# Interface edits in a minibinder designed against cystatin-B

The target was cystatin-B, a small inhibitor of papain-like cysteine proteases.

Target sequence: MATLCGGTSPSKDADEKIQKICDSVKHHAEAKSGKNFEIFKAVSYTSQVVAGTNYFVKVHTGGDEHIHLRIHVKLGGEIELAAIQHPKSAQDPIAYF

Starting binder sequence: MSEEDREVEELYRKYIEEFGEPDSDYVDYALERGASSEDIIEQVRRNSRREGASPIEVRVVELMLRRVLRERLQ

Here is the predicted structure of the unmutated complex.
């Protein structure tokens, strides 16, 4: 049987759990982007089941500006910011990267 | 119980304690599109290994998936 390549879920609205995960990597995201975010509101996300979870999160950072975060939540509890994409707009869909 | 089995159970409990029950969105999506349990488990095992997961970690994520699948397939 053919397997589902990628293993990524459909996107859904962010919730309190996703916001907390984003907040834990906020300073790392600021360092990588060279910006300080007054607003850092998770909007939507998709996920990929690995050992732990990879989250791909659209985050509103003020005005029309967004960033996309790839965050790895490891089985041992460590949360790692693996990649960012910026700038993004409200119109850019969150997806695997 | 073996040392490996104990390690698997401890890691599983730690993850559940920190993050709650495993997200079922991928499983639900895959089942809706006609994937079998075996296909879902193998897809995730492959992804986990590509991300550098240890054999213990792969066992843990498989345990999570089998519990979610059991609930869905009855």

The site covered the target's N-terminal segment, part of its β-sheet, and the loops around Val50 and Leu75. The binder had 74 residues in four helices. Each variant was built on and compared with the best design so far, termed the working design. No experimental data stand behind these structures or outcomes; all are predictions.

## 1. Variant K14L, V44L

Binder Lys14 (helix 1) had no persistent target contact, while Val44 (helix 3) rested against target Val49. Placed in the working design, K14L and V44L shifted predicted binding very unfavorably. No reliable pose emerged. Leucine may have crowded target Val49, although the edits were not separated.

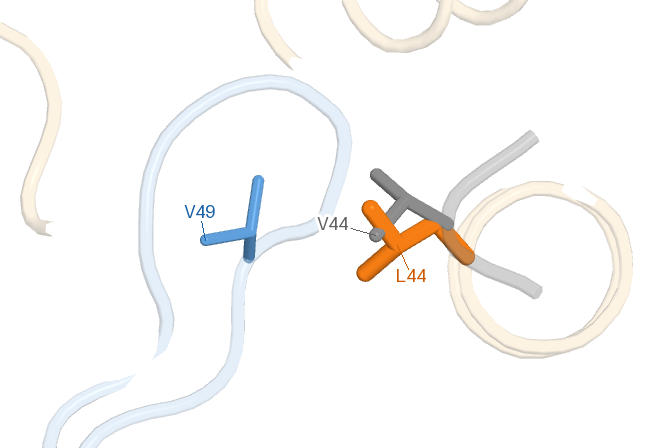
V44L beside target Val49, with the old side chain in gray, the new in orange and the target residue in blue. Only one of the repeated predictions is pictured each time, with dashes for its possible hydrogen bonds; some don't hold up in repeat predictions, and the text doesn't count them.

## 2. Variant Y26D, E51Q

Binder Tyr26 (helix 2) touched target Leu4 and Gly7. Binder Glu51 (helix 3) met target Val50 and formed a salt bridge with Arg70. Relative to the working design, Y26D and E51Q made the modelled interaction stronger, and both were kept.

The new Asp26 contacted target Gln48 and Val49, hydrogen-bonding to the latter's backbone, while the new Gln51 hydrogen-bonded to target Asn54, Arg70 and His72. Better polar pairing at either position may explain the gain.

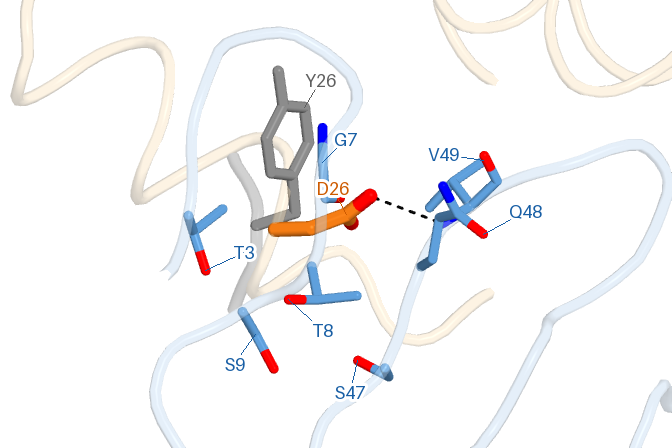
Y26D with target residues including Ser47, Gln48 and Val49.

## 3. Variant K14R, D26H, Q43I

Binder Asp26 engaged target Gln48 and Val49, whereas binder Lys14 and Gln43 (helix 3) had no stable partners. Introducing K14R, D26H and Q43I brought a decline in predicted binding.

The new His26 touched target Leu4 and Gln48 without bonding to Val49. Binder Ile43 reached target Ala2 and Leu4, and binder Arg14 stayed unengaged. These contacts did not identify the costly edit.

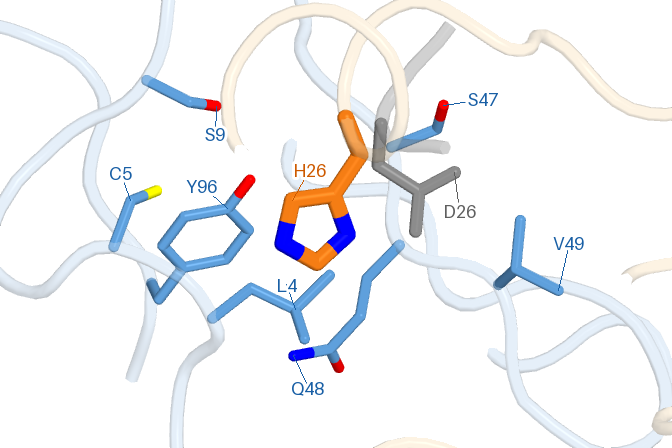
D26H with target residues including Leu4, Gln48 and Val49.

## 4. Variant E4Y, D23E

Binder Glu4 (helix 1) made no lasting contact, and Asp23, in the loop after that helix, hydrogen-bonded to target Ser47. The computed effect of E4Y and D23E on binding was about neutral, and neither was kept.

The new Glu23 formed salt bridges with target Lys12 and Lys17 and a hydrogen bond with Tyr45, while binder Tyr4 found no partner. The cost of ordering and desolvating a longer charged side chain may have offset these additions.

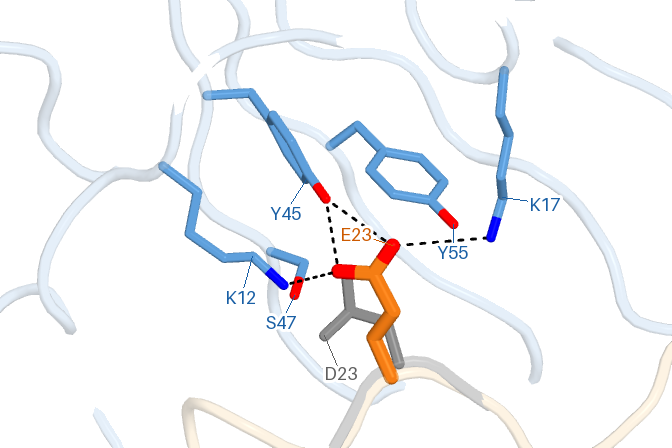
D23E with target Lys12, Lys17, Tyr45, Ser47 and Tyr55.

## 5. Variant V61A

Binder Val61 (helix 4) lay against target Val50 and Ala51. The verdict on V61A was a predicted gain, and it was carried forward.

The alanine retained only target Ala51. Elsewhere, binder Asp23 gained a salt bridge with target Lys17 and a hydrogen bond with Tyr55. Removing a β-branched side chain may have favored the helix or let the binder settle more comfortably.

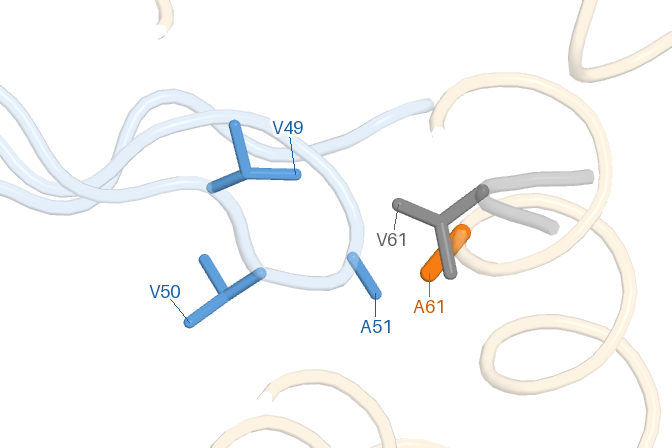
V61A with target Val49, Val50 and Ala51.

## 6. Variant D26Y, M64I

Binder Asp26 touched target Gln48 and hydrogen-bonded to the backbone of Ser47 and Val49. Binder Met64 (helix 4) grazed target Leu75. In the working design, D26Y and M64I shifted predicted binding unfavorably.

The tyrosine contacted target Cys5 and Val49, bonding instead to the Cys5 backbone, and the isoleucine remained marginal. Weaker pairing with the target strand was a plausible cause, though a β-branched residue in helix 4 may have contributed.

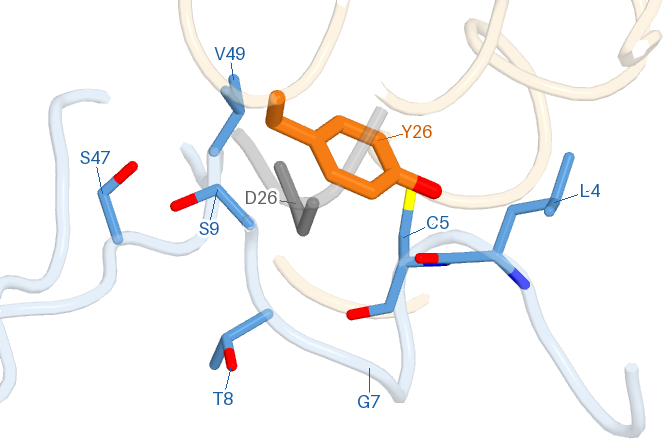
D26Y with target residues including Cys5, Ser47 and Val49.

## 7. Variant Y29Q, Q51S

Binder Tyr29 (helix 2) covered target Thr8, Ser9 and Pro10. Binder Gln51 touched target Met1 and hydrogen-bonded to Asn54. Compared with the working design, Y29Q and Q51S made the modelled interaction weaker.

The new Gln29 kept target Pro10 and bonded to Tyr96, while the serine preserved only the bond to target Asn54. Reduced coverage of the target's N-terminal segment by either smaller residue may account for the loss.

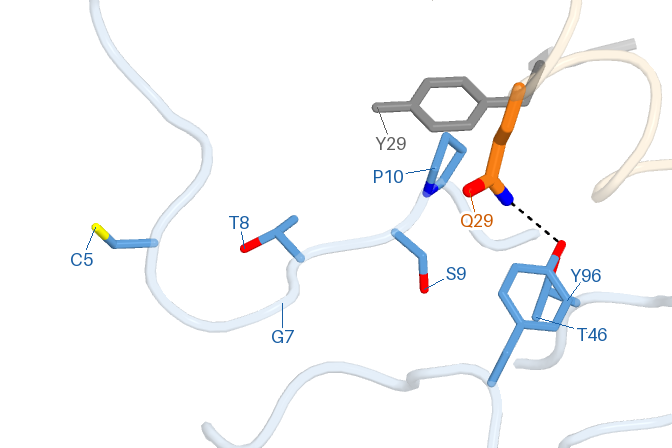
Y29Q with target residues including Thr8, Ser9, Pro10 and Tyr96.

## 8. Variant Y29M, N47D

Binder Tyr29 lay along target Thr8 to Pro10, and binder Asn47 (helix 3) skimmed target Met1, Ala2, Gln48 and Val50. Introducing Y29M and N47D produced essentially no shift in predicted binding, and neither was adopted.

The methionine contacted target Cys5, Ser9, Pro10 and Tyr96, and the aspartate hydrogen-bonded to target Gln48. This suggested that nonpolar bulk at position 29 could substitute for an aromatic ring.

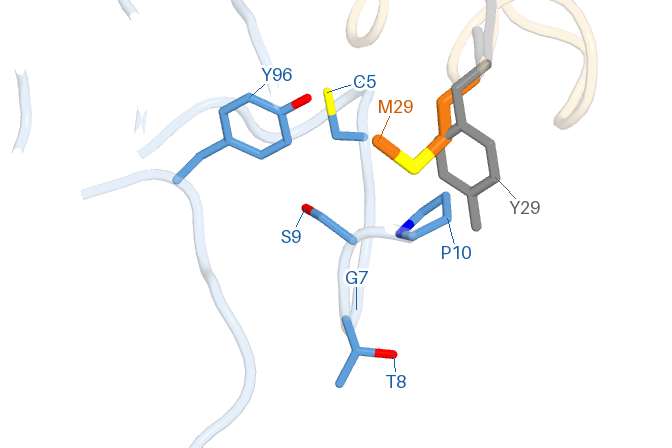
Y29M with target residues including Cys5, Ser9, Pro10 and Tyr96.

## 9. Variant I40Y, Q43F, M64W

In binder helix 3, Ile40 touched target Leu4, and Gln43 touched target Ala2 and Leu4. Binder Met64 brushed target Leu75. Judged against the working design, the effect of I40Y, Q43F and M64W was a reduction in computed binding.

The tyrosine kept target Leu4 and bonded to the Gly7 backbone, the phenylalanine met target Gly7, and the tryptophan reached target Val49. The binder shifted, its Asp23 exchanging target Lys17 and Tyr55 for Lys12. The combined aromatic bulk probably forced a poorer fit.

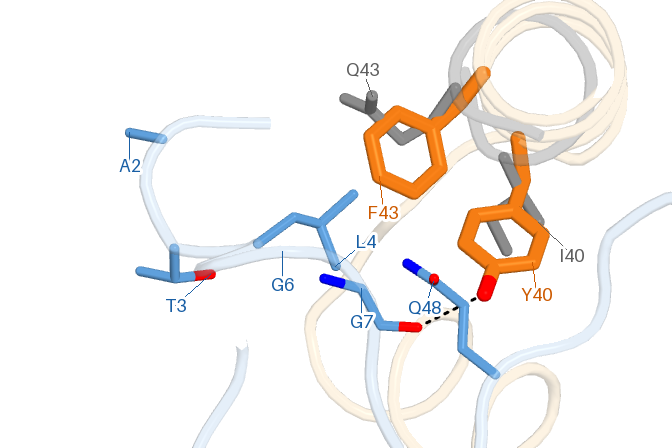
Q43F and I40Y with target residues including Ala2, Leu4 and Gly7.

## 10. Variant D26H

Binder Asp26 ran alongside target Ser47, Gln48 and Val49. Assessed alone, D26H was predicted to be about neutral, and aspartate was retained.

The histidine kept the backbone pairing with target Ser47 and contacted Met1, Gln48 and Tyr96. Binder Ser24 took up a hydrogen bond to the target Val49 backbone, possibly compensating for the aspartate. The decline in variant 3 therefore probably involved its other edits.

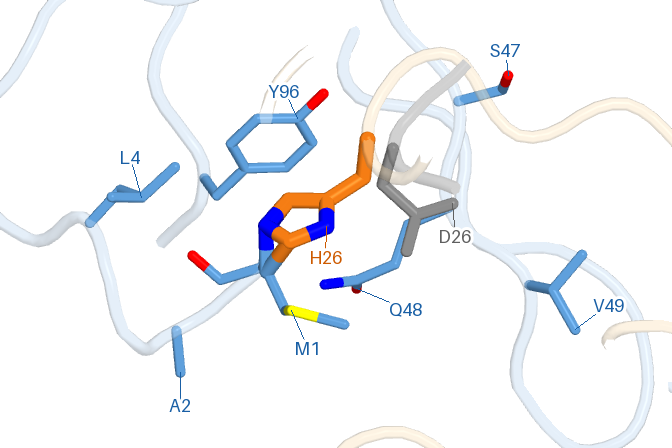
D26H with target residues including Met1, Ser47, Gln48 and Tyr96.

## 11. Variant D25W, D26L, V44W

Binder Asp25 (helix 2) formed a salt bridge with target Lys12 and hydrogen bonds with Ser47. Binder Asp26 engaged target Ser47 to Val49, and binder Val44 abutted target Val49. Placed in the working design, D25W, D26L and V44W shifted predicted binding sharply downward.

The complex could not be modelled with confidence. Loss of the acidic pair, crowding at position 44, or both may have been responsible.

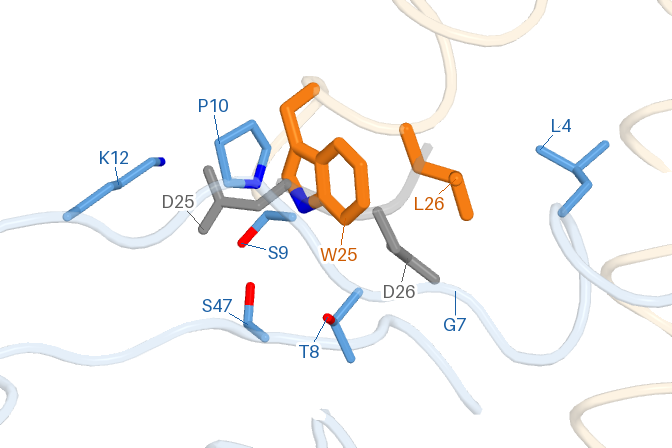
D25W and D26L with target residues including Pro10, Lys12 and Ser47.

## 12. Variant S48K, E57L

Binder Ser48 (helix 3) hydrogen-bonded to the backbone of target Ala51, and binder Glu57 (helix 4) leaned on target Leu75. Relative to the working design, S48K and E57L weakened the predicted interaction.

The lysine touched target Val50 without the hydrogen bond, the leucine had no regular partner, and binder Val44 lost target Val49. A long side chain at position 48 may have prevented close approach to this target loop.

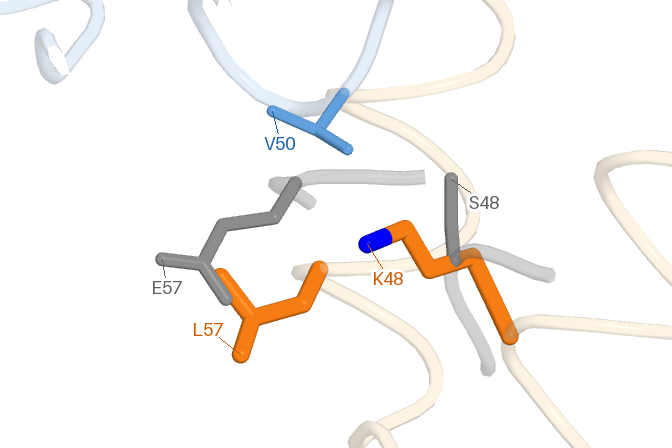
S48K and E57L with target Val50, the old binder superimposed on the new pose.

## 13. Variant D23V, V27W, Q43S

Binder Asp23 paired with target Lys17 and Tyr55, binder Val27 (helix 2) met target Val49, and binder Gln43 touched target Ala2 and Leu4. Introducing D23V, V27W and Q43S gave a large decline in predicted binding.

The valine and serine made only glancing contacts, and the tryptophan made none consistently. Losing both a charged anchor and a close nonpolar fit probably mattered, but the individual contributions were unresolved.

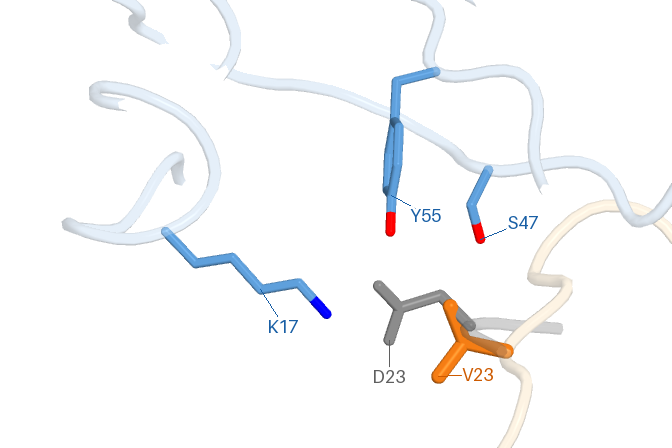
D23V with target Lys17, Ser47 and Tyr55.

## 14. Variant A30L, D39Q

Binder Ala30 (helix 2) scarcely reached target Cys5, and binder Asp39 (helix 3) grazed target Leu4. The effect of A30L and D39Q on modelled binding was an improvement, and both were kept.

The leucine settled against target Leu4, whereas the glutamine had no persistent contact. Added hydrophobic burial was a plausible reason, although removing a negative charge may also have helped.

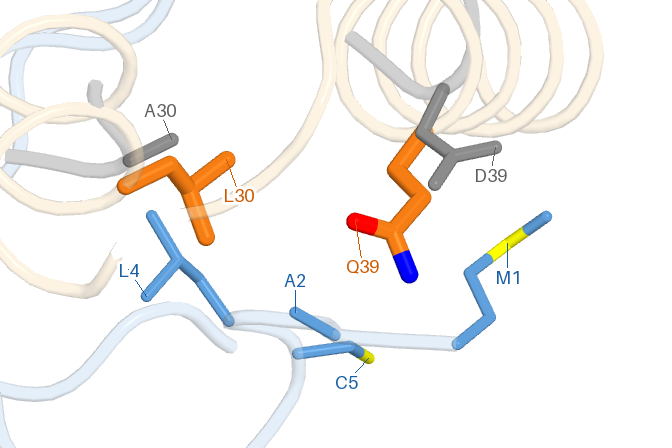
A30L and D39Q with target Met1, Ala2, Leu4 and Cys5.

## 15. Variant Y15F, D25G, S37P

Binder Tyr15 (helix 1) touched target Gly52 and Leu75 and hydrogen-bonded to Thr53. Binder Asp25 engaged target Lys12 and Ser47, while binder Ser37 (helix 3) had no stable partner. The verdict on Y15F, D25G and S37P was a predicted loss.

The phenylalanine preserved the packing but not the bond to target Thr53, and the glycine kept only a backbone bond to target Ser47. The proline remained unengaged. Lost polar contacts, or helix destabilization by glycine or proline, could explain the result.

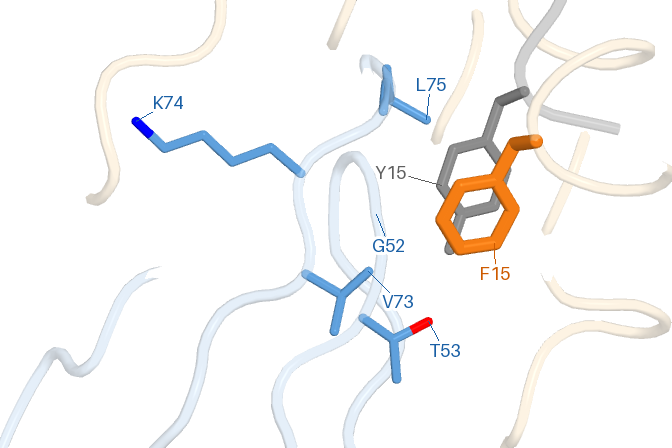
Y15F with target residues including Gly52, Thr53 and Leu75.

## 16. Variant L11Q, E18L, A61L

In binder helix 1, Leu11 had no lasting contact and Glu18 skimmed target Gly77. Binder Ala61 touched target Ala51. Placed in the working design, L11Q, E18L and A61L shifted predicted binding favorably, and all were kept.

The new Gln11 contacted target Leu75 and Gly76, pairing backbone to backbone with the latter. Binder Leu18 brushed target Gly76 and Gly77, and binder Leu61 met target Val50. Binder Tyr12, Lys14 and Tyr15 gained contacts with target Leu75, Gly76 and Val73, respectively. Closer seating of helix 1 may underlie the gain, which could not be assigned to one edit.

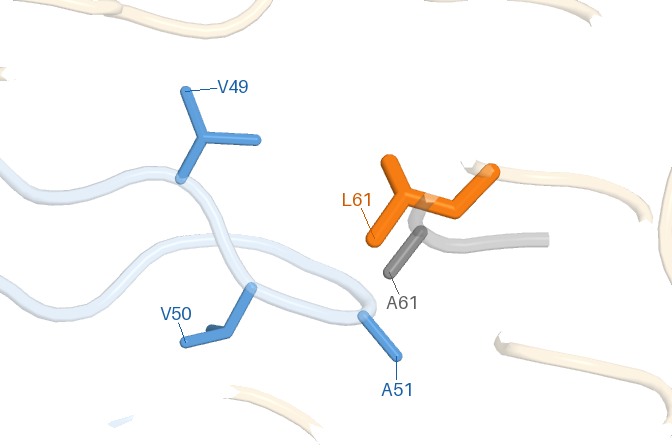
A61L with target Val49, Val50 and Ala51.

## Resulting design and target preferences

Variant 16 was the best design overall and was predicted to bind far better than the start. It carried L11Q, E18L, Y26D, A30L, D39Q, E51Q and V61L.

Final binder sequence: MSEEDREVEEQYRKYIELFGEPDSDDVDYLLERGASSEQIIEQVRRNSRRQGASPIEVRVLELMLRRVLRERLQ

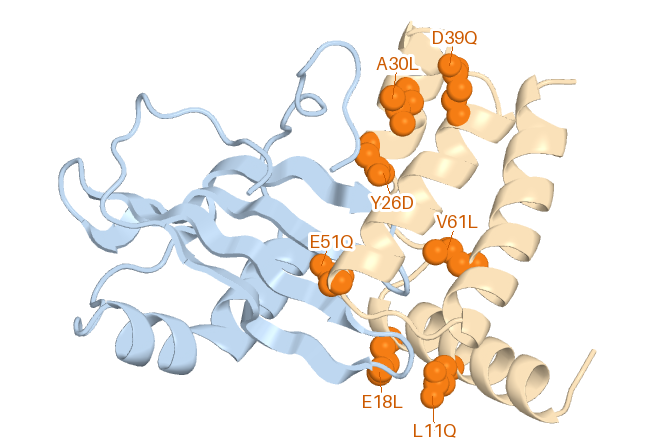
The final complex, with the target in pale blue, the binder in pale orange and side chains differing from the start as orange spheres.

The predictions favored an acidic binder patch facing the target's lysines and strand backbone: Asp23 at target Lys17 and Tyr55, Asp25 at target Lys12 and Ser47, and Asp26 along target Ser47 to Val49. Glutamate appeared tolerable at 23, as did histidine at 26.

Around target Val49 to Ala51, they favored compact binder valines at 27 and 44, a small hydrogen-bonding residue at 48, and alanine or, alongside other edits, leucine at 61. Binder Gln51 supplied hydrogen bonds to target Asn54 and His72. In binder helix 1, Gln11 and the aromatic Tyr12, Tyr15 and Phe19 covered the region around target Leu75, with Tyr15 also bonding to target Thr53. Nonpolar bulk at binder 29 and 30 appeared to suit the target's N-terminal segment, although the Leu30 contact did not persist in the final model.

The predictions disfavored variants that enlarged binder positions 27, 44 or 48, removed the acids at 23 or 25, replaced Gln43, or loaded helices 3 and 4 with aromatics. Each of these cautions rests on edits made in combination.